Researcher: The nanobody covers a largely helical surface of an SCP2 domain-containing protein from Pseudomonadota, where hydrophobic side chains lie among arginines.

The target sequence is MTLPLETLKERAAGDALLARFALDFDCALLIGDGDTDWLVRITRGEVVQVTKGPFIMPKTDLRLRAASDTWSKFLAPVPPPGYHDLLALRRFRRIQIEGDIQLMSAYLFYLKRLFALLRA

The starting binder is QVQLVESGGGLVQVGGSLRLSCVVSGSTIDDAIMGWYRQAPGKRREMVADILSEDFTVYAGSVKGRFTISRDNAKKTSYLQMNNVKPEDTGVYYCRLKGERIYWGQGTQVTVSS

Backbone model:
């Protein structure tokens, strides 16, 4: 049920792979976990704030929304086939990705690493 | 030894069409972003198109509606279909593979003439 997003800032701090992918990444990232929204603020590649909703018309650059069950499978230590990767989730219509798609493309590997840190 | 080999460049008349291909050896492309970038003389290399997956594509505003990027993961190939070309499309076109590392091809010249 619970995405461990409260700990994301701590998990991301000093991560060498995030730093590798991070060049100038600024993003207001909304993560929808079922009915619960989270806002992750990234400034110059650092996770600087993580806030649990609800929100009223938040300013966001990217929005990643999925059912809580989808997130649970995706973040399992060994995800089931088709749940192992953000693009697999999108291909099978298990996640909705909206917003600045050029930003998504530019920082896809940052985002993949960010979620990998939540599995740990 | 990851290598990217572009082909299909050349001379094309304004309003014409050209199809570029990029064949990757030494790696799969399944989990990579494939891209096409271009550079005109005296200008910075700029993104033309990226393809994150078969149905997830991003285009520069200047080419949207005219160019189409696609991929064939089984053939380890990315394509750029260039339609209704304009003089400003002239430049060297580079294939890019973005995974854990970024790899570039050597480029293929596209020249649009009237």
């Amino acid at each position: 049920m619970t995405l461990p997003l409260e700990t994301l800032k701590e998990r991301a701090a000093g991560d060498a792979l995030l730093a590798r992918f991070a060049l100038d990444f600024d993003c207001a990232l909304l993560i929808g976990d079922g009915d619960t929204d989270w806002l992750v603020r990234i400034t110059r590649g650092e996770v600087v704030q993580v806030t649990k909703g609800p929100f009223i018309m938040p300013k966001t650059d990217l929005r990643l929304r999925a059912a809580s069950d989808t997130w649970s499978k995706f973040l399992a230590p060994v995800p089931p086939p088709g749940y192992h990767d953000l693009l697999a989730l999108r291909r099978f219509r298990r996640i909705q990705i909206e917003g600045d798609i050029q930003l998504m493309s530019a920082y896809l590997f940052y985002l993949k690493r960010l979620f990998a840190l939540l599995r740990a | 030894q990851v290598q990217l080999v572009e082909s299909g460049g050349g001379l094309v008349q304004v309003g014409g069409s050209l199809r570029l291909s990029c064949v990757v050896s030494g790696s799969t492309i399944d989990d990579a972003i494939m891209g096409w970038y271009r550079q005109a003389p005296g200008k910075r290399r700029e993104m033309v198109a990226d393809i994150l997956s078969e149905d997830f594509t991003v285009y520069a505003g200047s080419v949207k509606g005219r160019f189409t990027i696609s991929r064939d993961n089984a053939k380890k190939t990315s394509y750029l279909q260039m339609n209704n070309v304009k003089p400003e499309d002239t430049g060297v076109y580079y294939c890019r593979l973005k995974g854990e590392r970024i790899y570039w091809g050597q480029g293929t010249q596209v020249t649009v003439s009237s």

Modeller: Every structure and binding effect we discuss is computed, not measured. Numbering runs sequentially along each chain, with no antibody scheme. Each step edits the binder's best design so far, the baseline.

Researcher: Take Ser53 to Arg, Gly99 to Thr and Arg101 to Lys. Ser53 and Gly99 graze target Arg90 and Phe109 respectively, and Arg101 sits near target Arg20. Which binds more tightly, variant or baseline?

Modeller: The baseline, by a large predicted margin. The variant has no reliable pose. An arginine at 53 might repel target Arg90, but no edit can be singled out.

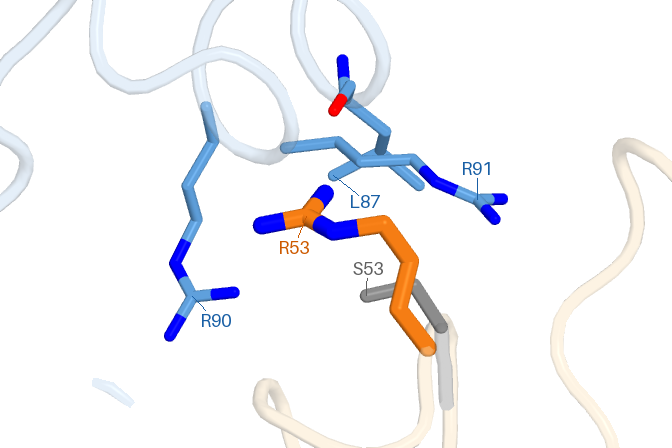
Ser53 to Arg is overlaid on the baseline pose near target Leu87, Arg90 and Arg91, with the old side chain gray, the new orange and target residues blue. Throughout, dashed lines are the polar contacts of just the one model drawn; the discussion ignores those that don't recur across predictions.

Researcher: In CDR2, Asp55 makes a salt bridge and a backbone hydrogen bond to target Arg90. Is Asp55 to Gly better or worse?

Modeller: Far worse in the prediction, with no trustworthy pose. Glycine removes the charge paired with Arg90 and may loosen the loop.

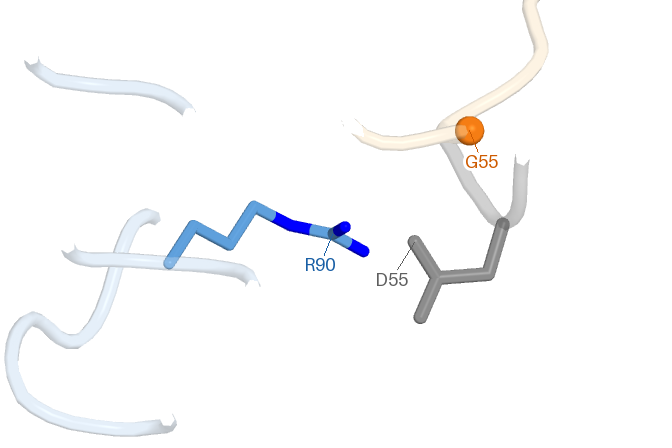
Asp55 to Gly is overlaid on the baseline pose beside target Arg90.

Researcher: Categorise Ile33 to Glu, Gly99 to Lys and Arg101 to Met. Ile33, in CDR1, rests against target Leu108 and Phe109; the others lie near target Phe109 and Arg20.

Modeller: Strongly affinity-reducing, as computed, and the placement is uncertain. Burying a carboxylate against hydrophobic residues is one plausible cost.

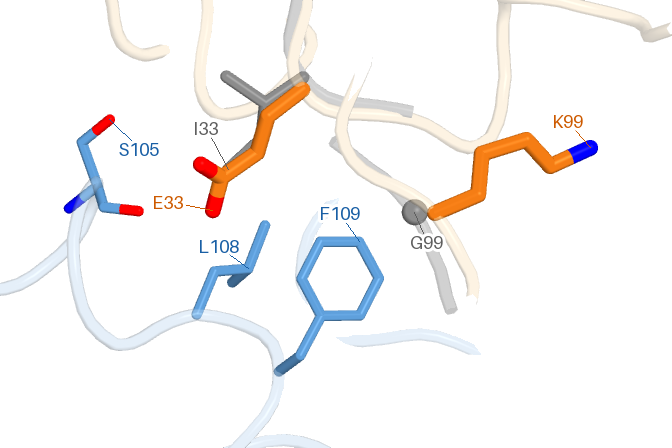
Ile33 to Glu and Gly99 to Lys are overlaid near target Ser105, Leu108 and Phe109.

Researcher: In CDR3, Glu100 hydrogen-bonds through its backbone to target Arg20. Is Glu100 to Gln worth synthesizing for tighter binding?

Modeller: Probably not; predicted binding looks unchanged, so the baseline stays. Glutamine keeps that bond, which presumably needs no side-chain charge.

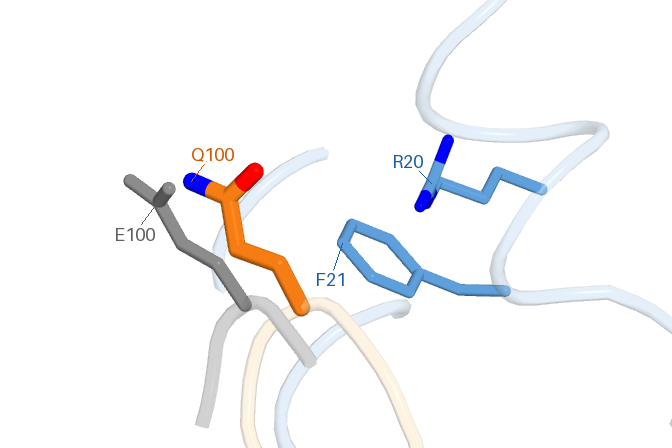
Glu100 to Gln appears with target Arg20 and Phe21.

Researcher: Phe56, in CDR2, nestles against target Leu87, Arg90, Ile101 and Met104. Which binds more tightly, Phe56 to Tyr or the baseline?

Modeller: Neither; they are predicted to be about equivalent, and Phe56 stays. Tyrosine touches the same residues, with small contact changes elsewhere, so its hydroxyl seems to add little.

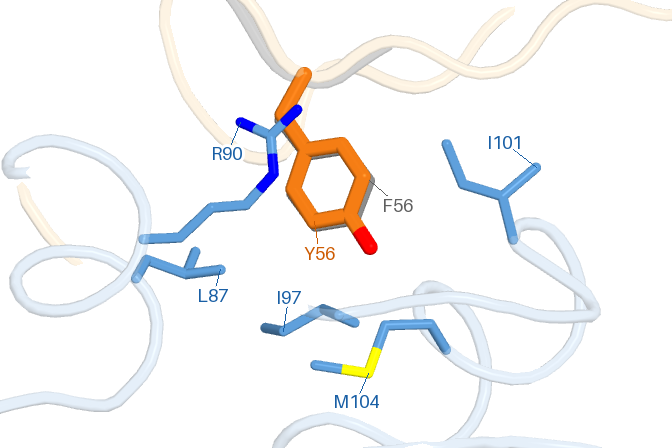
Phe56 to Tyr appears with target Leu87, Arg90, Ile101 and Met104.

Researcher: Consider Glu54 to Asp, Lys98 to Gln and Glu100 to Asp. Glu54 skims target Arg91, Lys98 bonds to target Ala106's backbone and touches Phe109, and Glu100 bonds to target Arg20. Better or worse?

Modeller: Better, as predicted binding goes, and all three enter the baseline. Gln98 hydrogen-bonds to the backbone of target Ser105, Ala106, Leu108 and Phe109, while binder Arg96 gains a bond to Ala106. Asp54 takes over the Arg90 salt bridge from Asp55, and Asp100 makes only faint contact. Glutamine's amide both donates and accepts hydrogen bonds, which may suit exposed backbone, though the credit is shared.

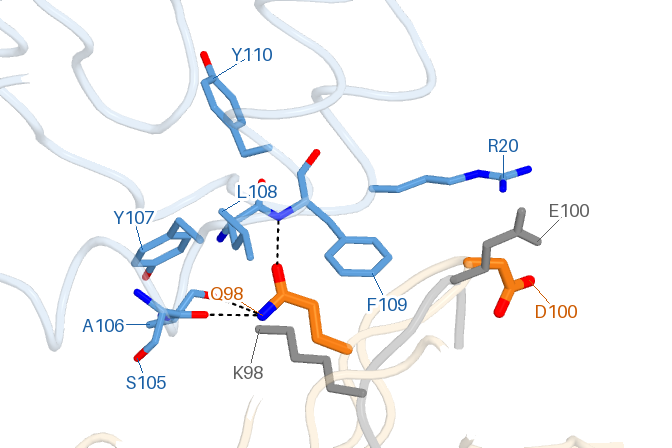
Lys98 to Gln and Glu100 to Asp appear with target Arg20 and Ser105 through Tyr110.

Researcher: Categorise Ala32 to Leu, Ile33 to Val, Leu52 to Met and Phe56 to Trp. Ala32 has no lasting contact. On the target, Ile33 meets Leu108 and Phe109, Leu52 now meets Leu87, and Phe56 meets Arg90.

Modeller: Affinity-enhancing in the prediction, so all four carry forward. Leu32 and Val33 both touch target Phe109, Met52 spans Leu87 and Ser105, and Trp56 covers Leu87, Arg90 and Ile101. Binder Asp100 also gains a salt bridge to target Arg20. Together, the edits probably fill the interface more completely.

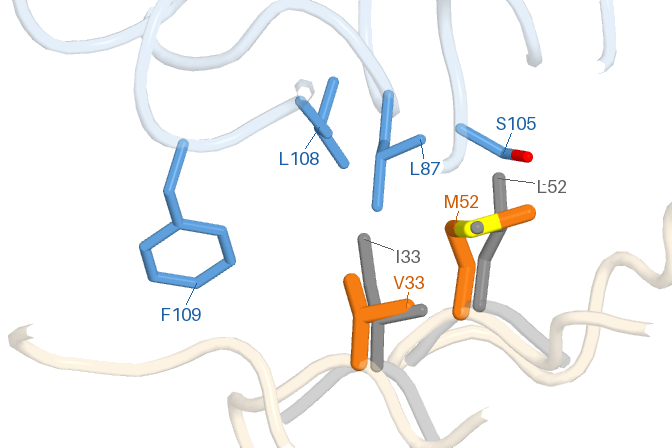
Leu52 to Met and Ile33 to Val appear with target Leu87, Ser105, Leu108 and Phe109.

Researcher: With Trp56 against target Leu87, Arg90 and Ile101, is Trp56 to Phe alone worth making?

Modeller: No, it is predicted to bind worse. Phenylalanine keeps Arg90 and Ile101 but loses Leu87. This isolates position 56 and suggests that the larger ring's reach matters.

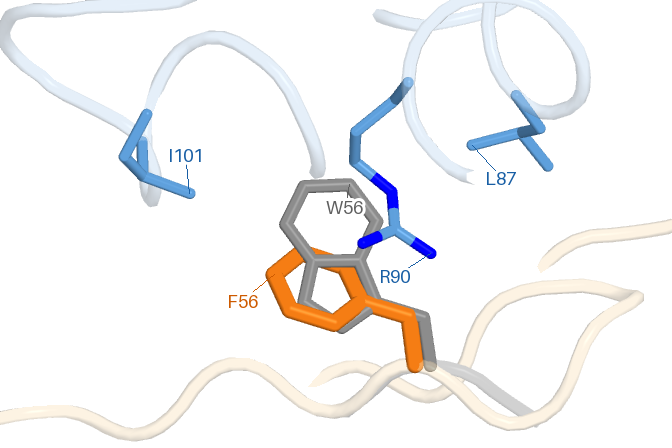
Trp56 to Phe appears with target Leu87, Arg90 and Ile101.

Researcher: Compare Leu32 to Trp, Trp56 to Arg and Arg96 to Phe with the baseline. The old residues touch target Phe109, the Leu87 patch and Ala106, respectively. Which binds more tightly?

Modeller: The baseline is predicted to, by far. The variant cannot be placed reliably. Arg56 would bring positive charge beside target Arg90, and phenylalanine's side chain cannot hydrogen-bond to Ala106; either could hurt.

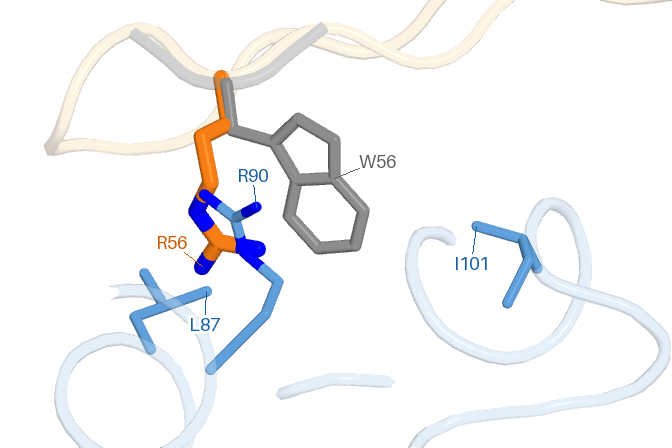
Trp56 to Arg is overlaid near target Leu87, Arg90 and Ile101.

Researcher: What about Met52 to Pro, Gln98 to Met and Ile102 to Trp? Met52 touches target Leu87 and Ser105, Gln98 bonds to the target backbone, and Ile102 leans on target Phe21. Better or worse?

Modeller: Far worse, as modelled. Pro52 hardly reaches the target, Met98 touches Ala106 and Phe109 without hydrogen bonds, and Trp102 shifts to target Leu23. Losing the amide's bonds probably contributes.

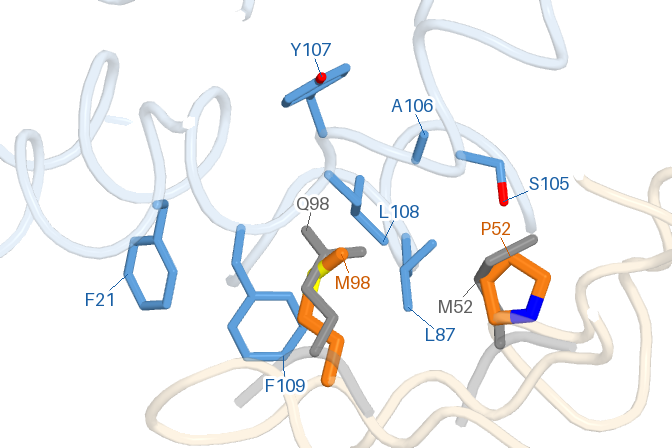
Gln98 to Met and Met52 to Pro appear with target Phe21, Leu87 and Ser105 through Phe109.

Researcher: Categorise Trp56 to Phe, Val58 to Ile, Asp100 to Glu and Ile102 to Arg. On the target, Trp56 covers the Leu87 patch, Val58 meets Ile101, Gln102 and Ser105, Asp100 pairs with Arg20, and Ile102 touches Phe21.

Modeller: Sharply affinity-reducing by prediction, without a dependable pose. Phe56 is already unfavorable alone, and Arg102 may add repulsion near target Arg20.

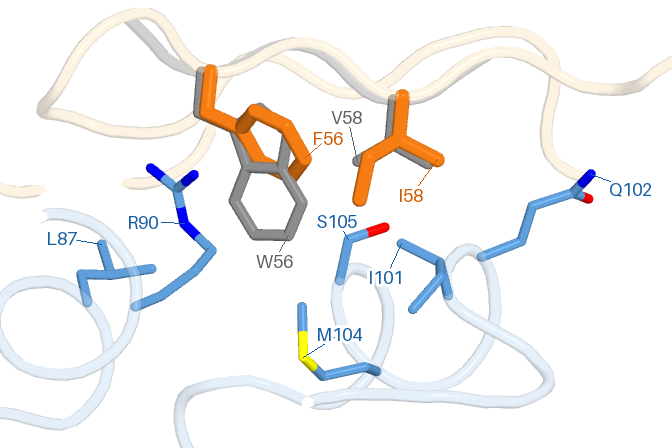
Val58 to Ile and Trp56 to Phe appear with target Leu87, Arg90, Ile101, Gln102 and Ser105.

Researcher: Take Leu32 to Gly, Asp50 to Thr, Tyr59 to Asp and Arg96 to Tyr. On the target, Leu32 touches Phe109, Asp50 bonds to Ser105, Tyr59 brushes Gln102, and Arg96 bonds to Ala106. Worth synthesizing?

Modeller: No, expected binding is far worse. Thr50 keeps its bond and Asp59 stays peripheral, but Gly32 gives up packing and Tyr96 loses the backbone bond. Those losses are the likelier causes.

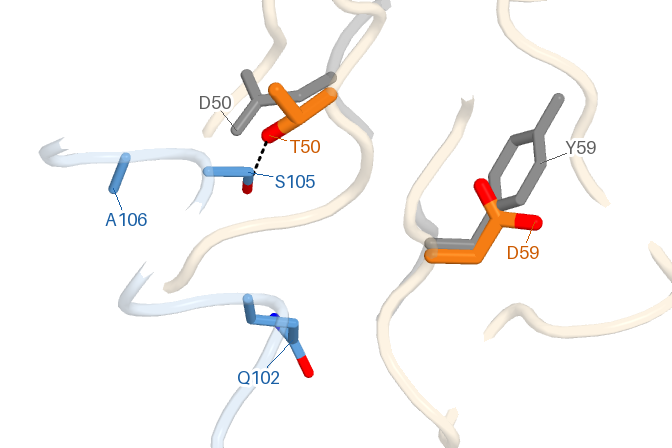
Asp50 to Thr and Tyr59 to Asp appear with target Gln102, Ser105 and Ala106.

Researcher: Gln98 bonds to the target backbone and lies against Tyr107, Leu108 and Phe109. Which binds more tightly, Gln98 to Arg or the baseline?

Modeller: The baseline, by a wide computed margin. No credible pose emerges. Arginine is longer, charged and only donates side-chain hydrogen bonds, so it probably cannot replace the amide.

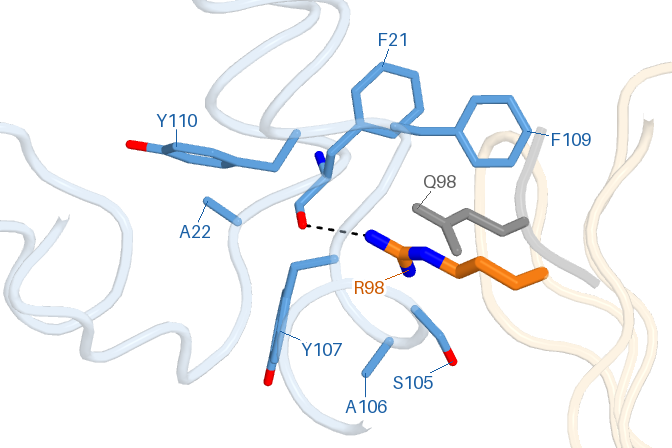
Gln98 to Arg appears with target Phe21, Ser105, Ala106, Tyr107 and Phe109.

Researcher: Consider Asp54 to Glu, Trp56 to Glu and Asp100 to Tyr. Asp54 and Trp56 both contact target Leu87 and Arg90, and Asp100 pairs with target Arg20. Better or worse?

Modeller: Predicted binding is far worse, and the pose is unresolved. Even beside an arginine, an acid seems a poor substitute for tryptophan's broad ring, though the other edits may contribute.

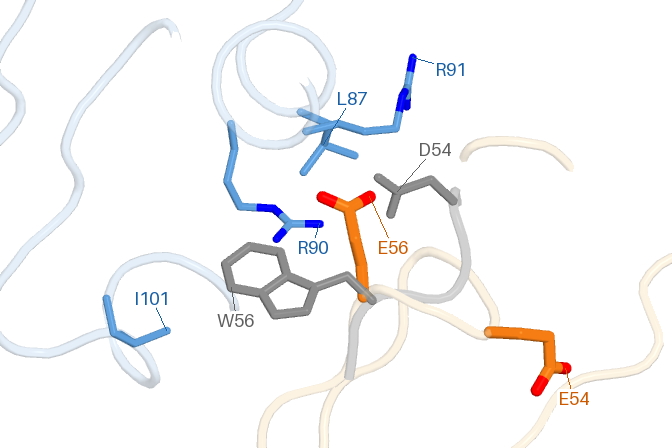
Trp56 to Glu and Asp54 to Glu are overlaid near target Leu87, Arg90, Arg91 and Ile101.

Researcher: Categorise Asp31 to Tyr, Asp54 to Glu, Tyr59 to Gln and Arg96 to Trp. Asp31 and Tyr59 graze target Phe109 and Gln102, while Asp54 and Arg96 hold target Arg90 and Ala106.

Modeller: Strongly affinity-reducing, as modelled. With no firm pose, contacts cannot explain it, but tryptophan might crowd the site where Arg96 bonds.

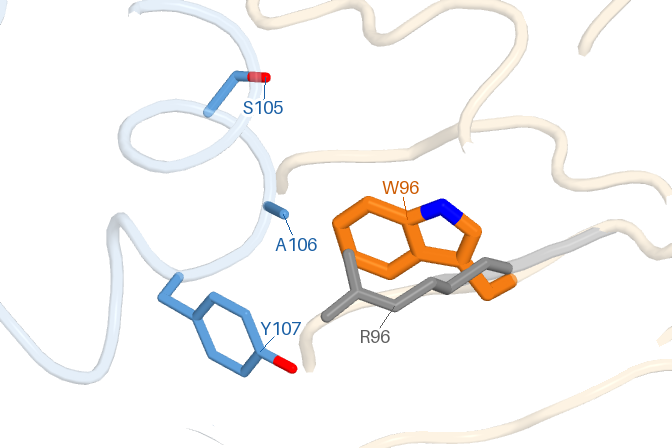
Arg96 to Trp is overlaid near target Ser105, Ala106 and Tyr107.

Researcher: Binder Arg101 lies against target Arg20, both positively charged. Is Arg101 to Leu worth synthesizing?

Modeller: Yes, likely; predicted binding improves, and it joins the baseline. Leu101 makes no persistent contact, Gln98 gains target Phe21, and Asp100 loses its salt bridge. Relief of repulsion is the likely reason. The earlier Met101 also removes the charge, but its companion edits could mask any benefit.

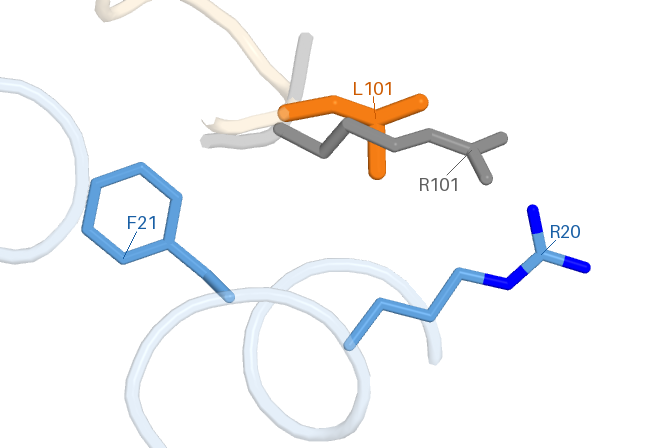
Arg101 to Leu appears with target Arg20 and Phe21.

Researcher: Compare Asp50 to Leu, Met52 to Gln and Arg96 to Gln with the baseline. Asp50 and Arg96 bond to target Ser105 and Ala106, and Met52 touches target Leu87 and Ser105. Which is tighter?

Modeller: The predictions heavily favor the baseline and leave the variant's position unclear. Leucine cannot keep Asp50's bond, Gln52 puts polarity beside Leu87, and Gln96 may be too short.

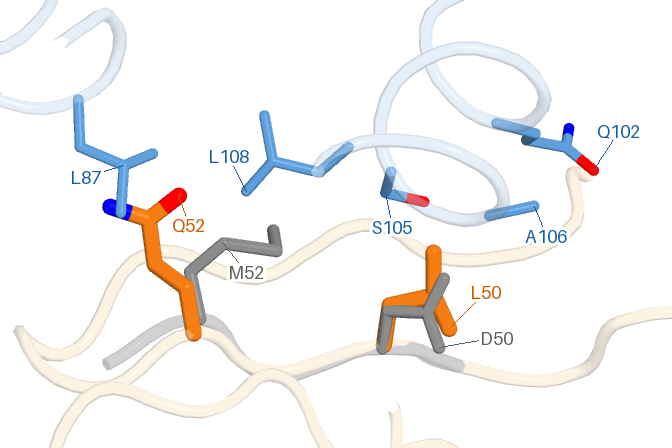
Met52 to Gln and Asp50 to Leu are overlaid near target Leu87, Gln102, Ser105 and Leu108.

Researcher: Take Met52 to Leu, Asp54 to Glu, Trp56 to Phe and Gln98 to Lys. The first three touch target Leu87, Asp54 also pairs with Arg90, and Gln98 holds the target backbone. Better or worse?

Modeller: Far worse, as computed. Leu52 and Phe56 still pack, but Glu54 disengages as binder Asp55 picks up Arg90. Of the backbone bonds, Lys98 keeps only that to target Ala106. Packing apparently cannot make up for these losses.

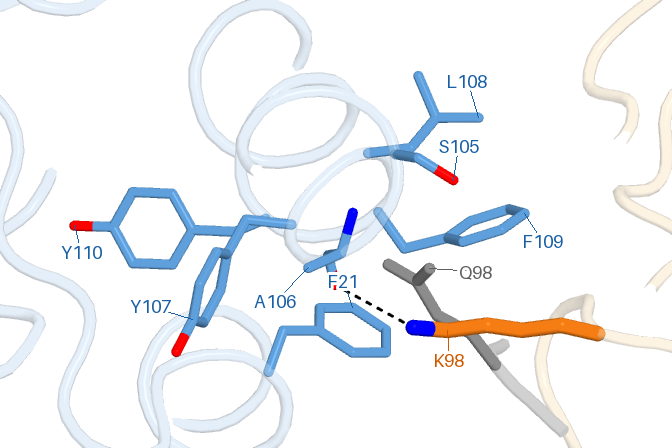
Gln98 to Lys appears with target Phe21 and Ser105 through Tyr110.

Researcher: Categorise Asp54 to Asn, Trp56 to Arg and Val58 to Leu. Asp54 and Trp56 engage target Leu87 and Arg90, and Val58 meets target Ile101, Gln102 and Ser105.

Modeller: Greatly affinity-reducing in the prediction, with no convincing pose. Removing an acid while adding a positive charge beside Arg90 plausibly turns attraction into repulsion.

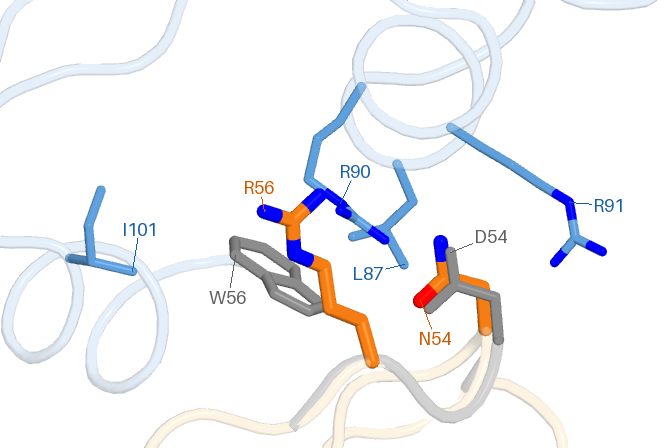
Asp54 to Asn and Trp56 to Arg are overlaid near target Leu87, Arg90, Arg91 and Ile101.

Researcher: Which design is best overall?

Modeller: The baseline carrying Leu32, Val33, Met52, Asp54, Trp56, Gln98, Asp100 and Leu101, which is predicted to bind far better than the start.

Its sequence is QVQLVESGGGLVQVGGSLRLSCVVSGSTIDDLVMGWYRQAPGKRREMVADIMSDDWTVYAGSVKGRFTISRDNAKKTSYLQMNNVKPEDTGVYYCRLQGDLIYWGQGTQVTVSS

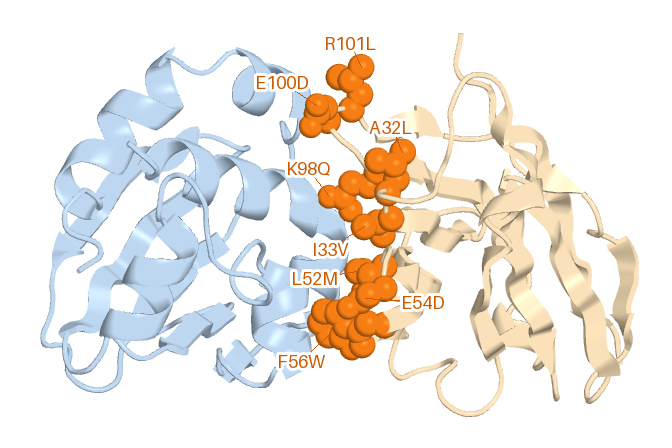
The final complex shows the target pale blue, the binder pale orange and side chains differing from the start as orange spheres.

Researcher: What does this target want from a binder?

Modeller: The predictions favor a neutral amide at binder position 98, bonding to the target backbone from Ser105 to Phe109, and a large aromatic at 56, spanning target Leu87, Arg90 and Ile101. They also favor uncharged leucine over arginine at 101, near target Arg20. Single edits support each of these.

They favor an acid facing target Arg90 too, first Asp55 and later Asp54. With less certainty, because the edits come in groups, they favor aliphatic side chains at 32 and 33 against target Phe109, hydrophobic ones at 52, 58 and 102, and hydrogen bonds from Asp50 and Arg96 to target Ser105 and Ala106.

They disfavor positive charge near the target's arginines, charged residues on its hydrophobic patches, a smaller ring at 56, and replacements at 96 or 98 that give up bonds to its backbone.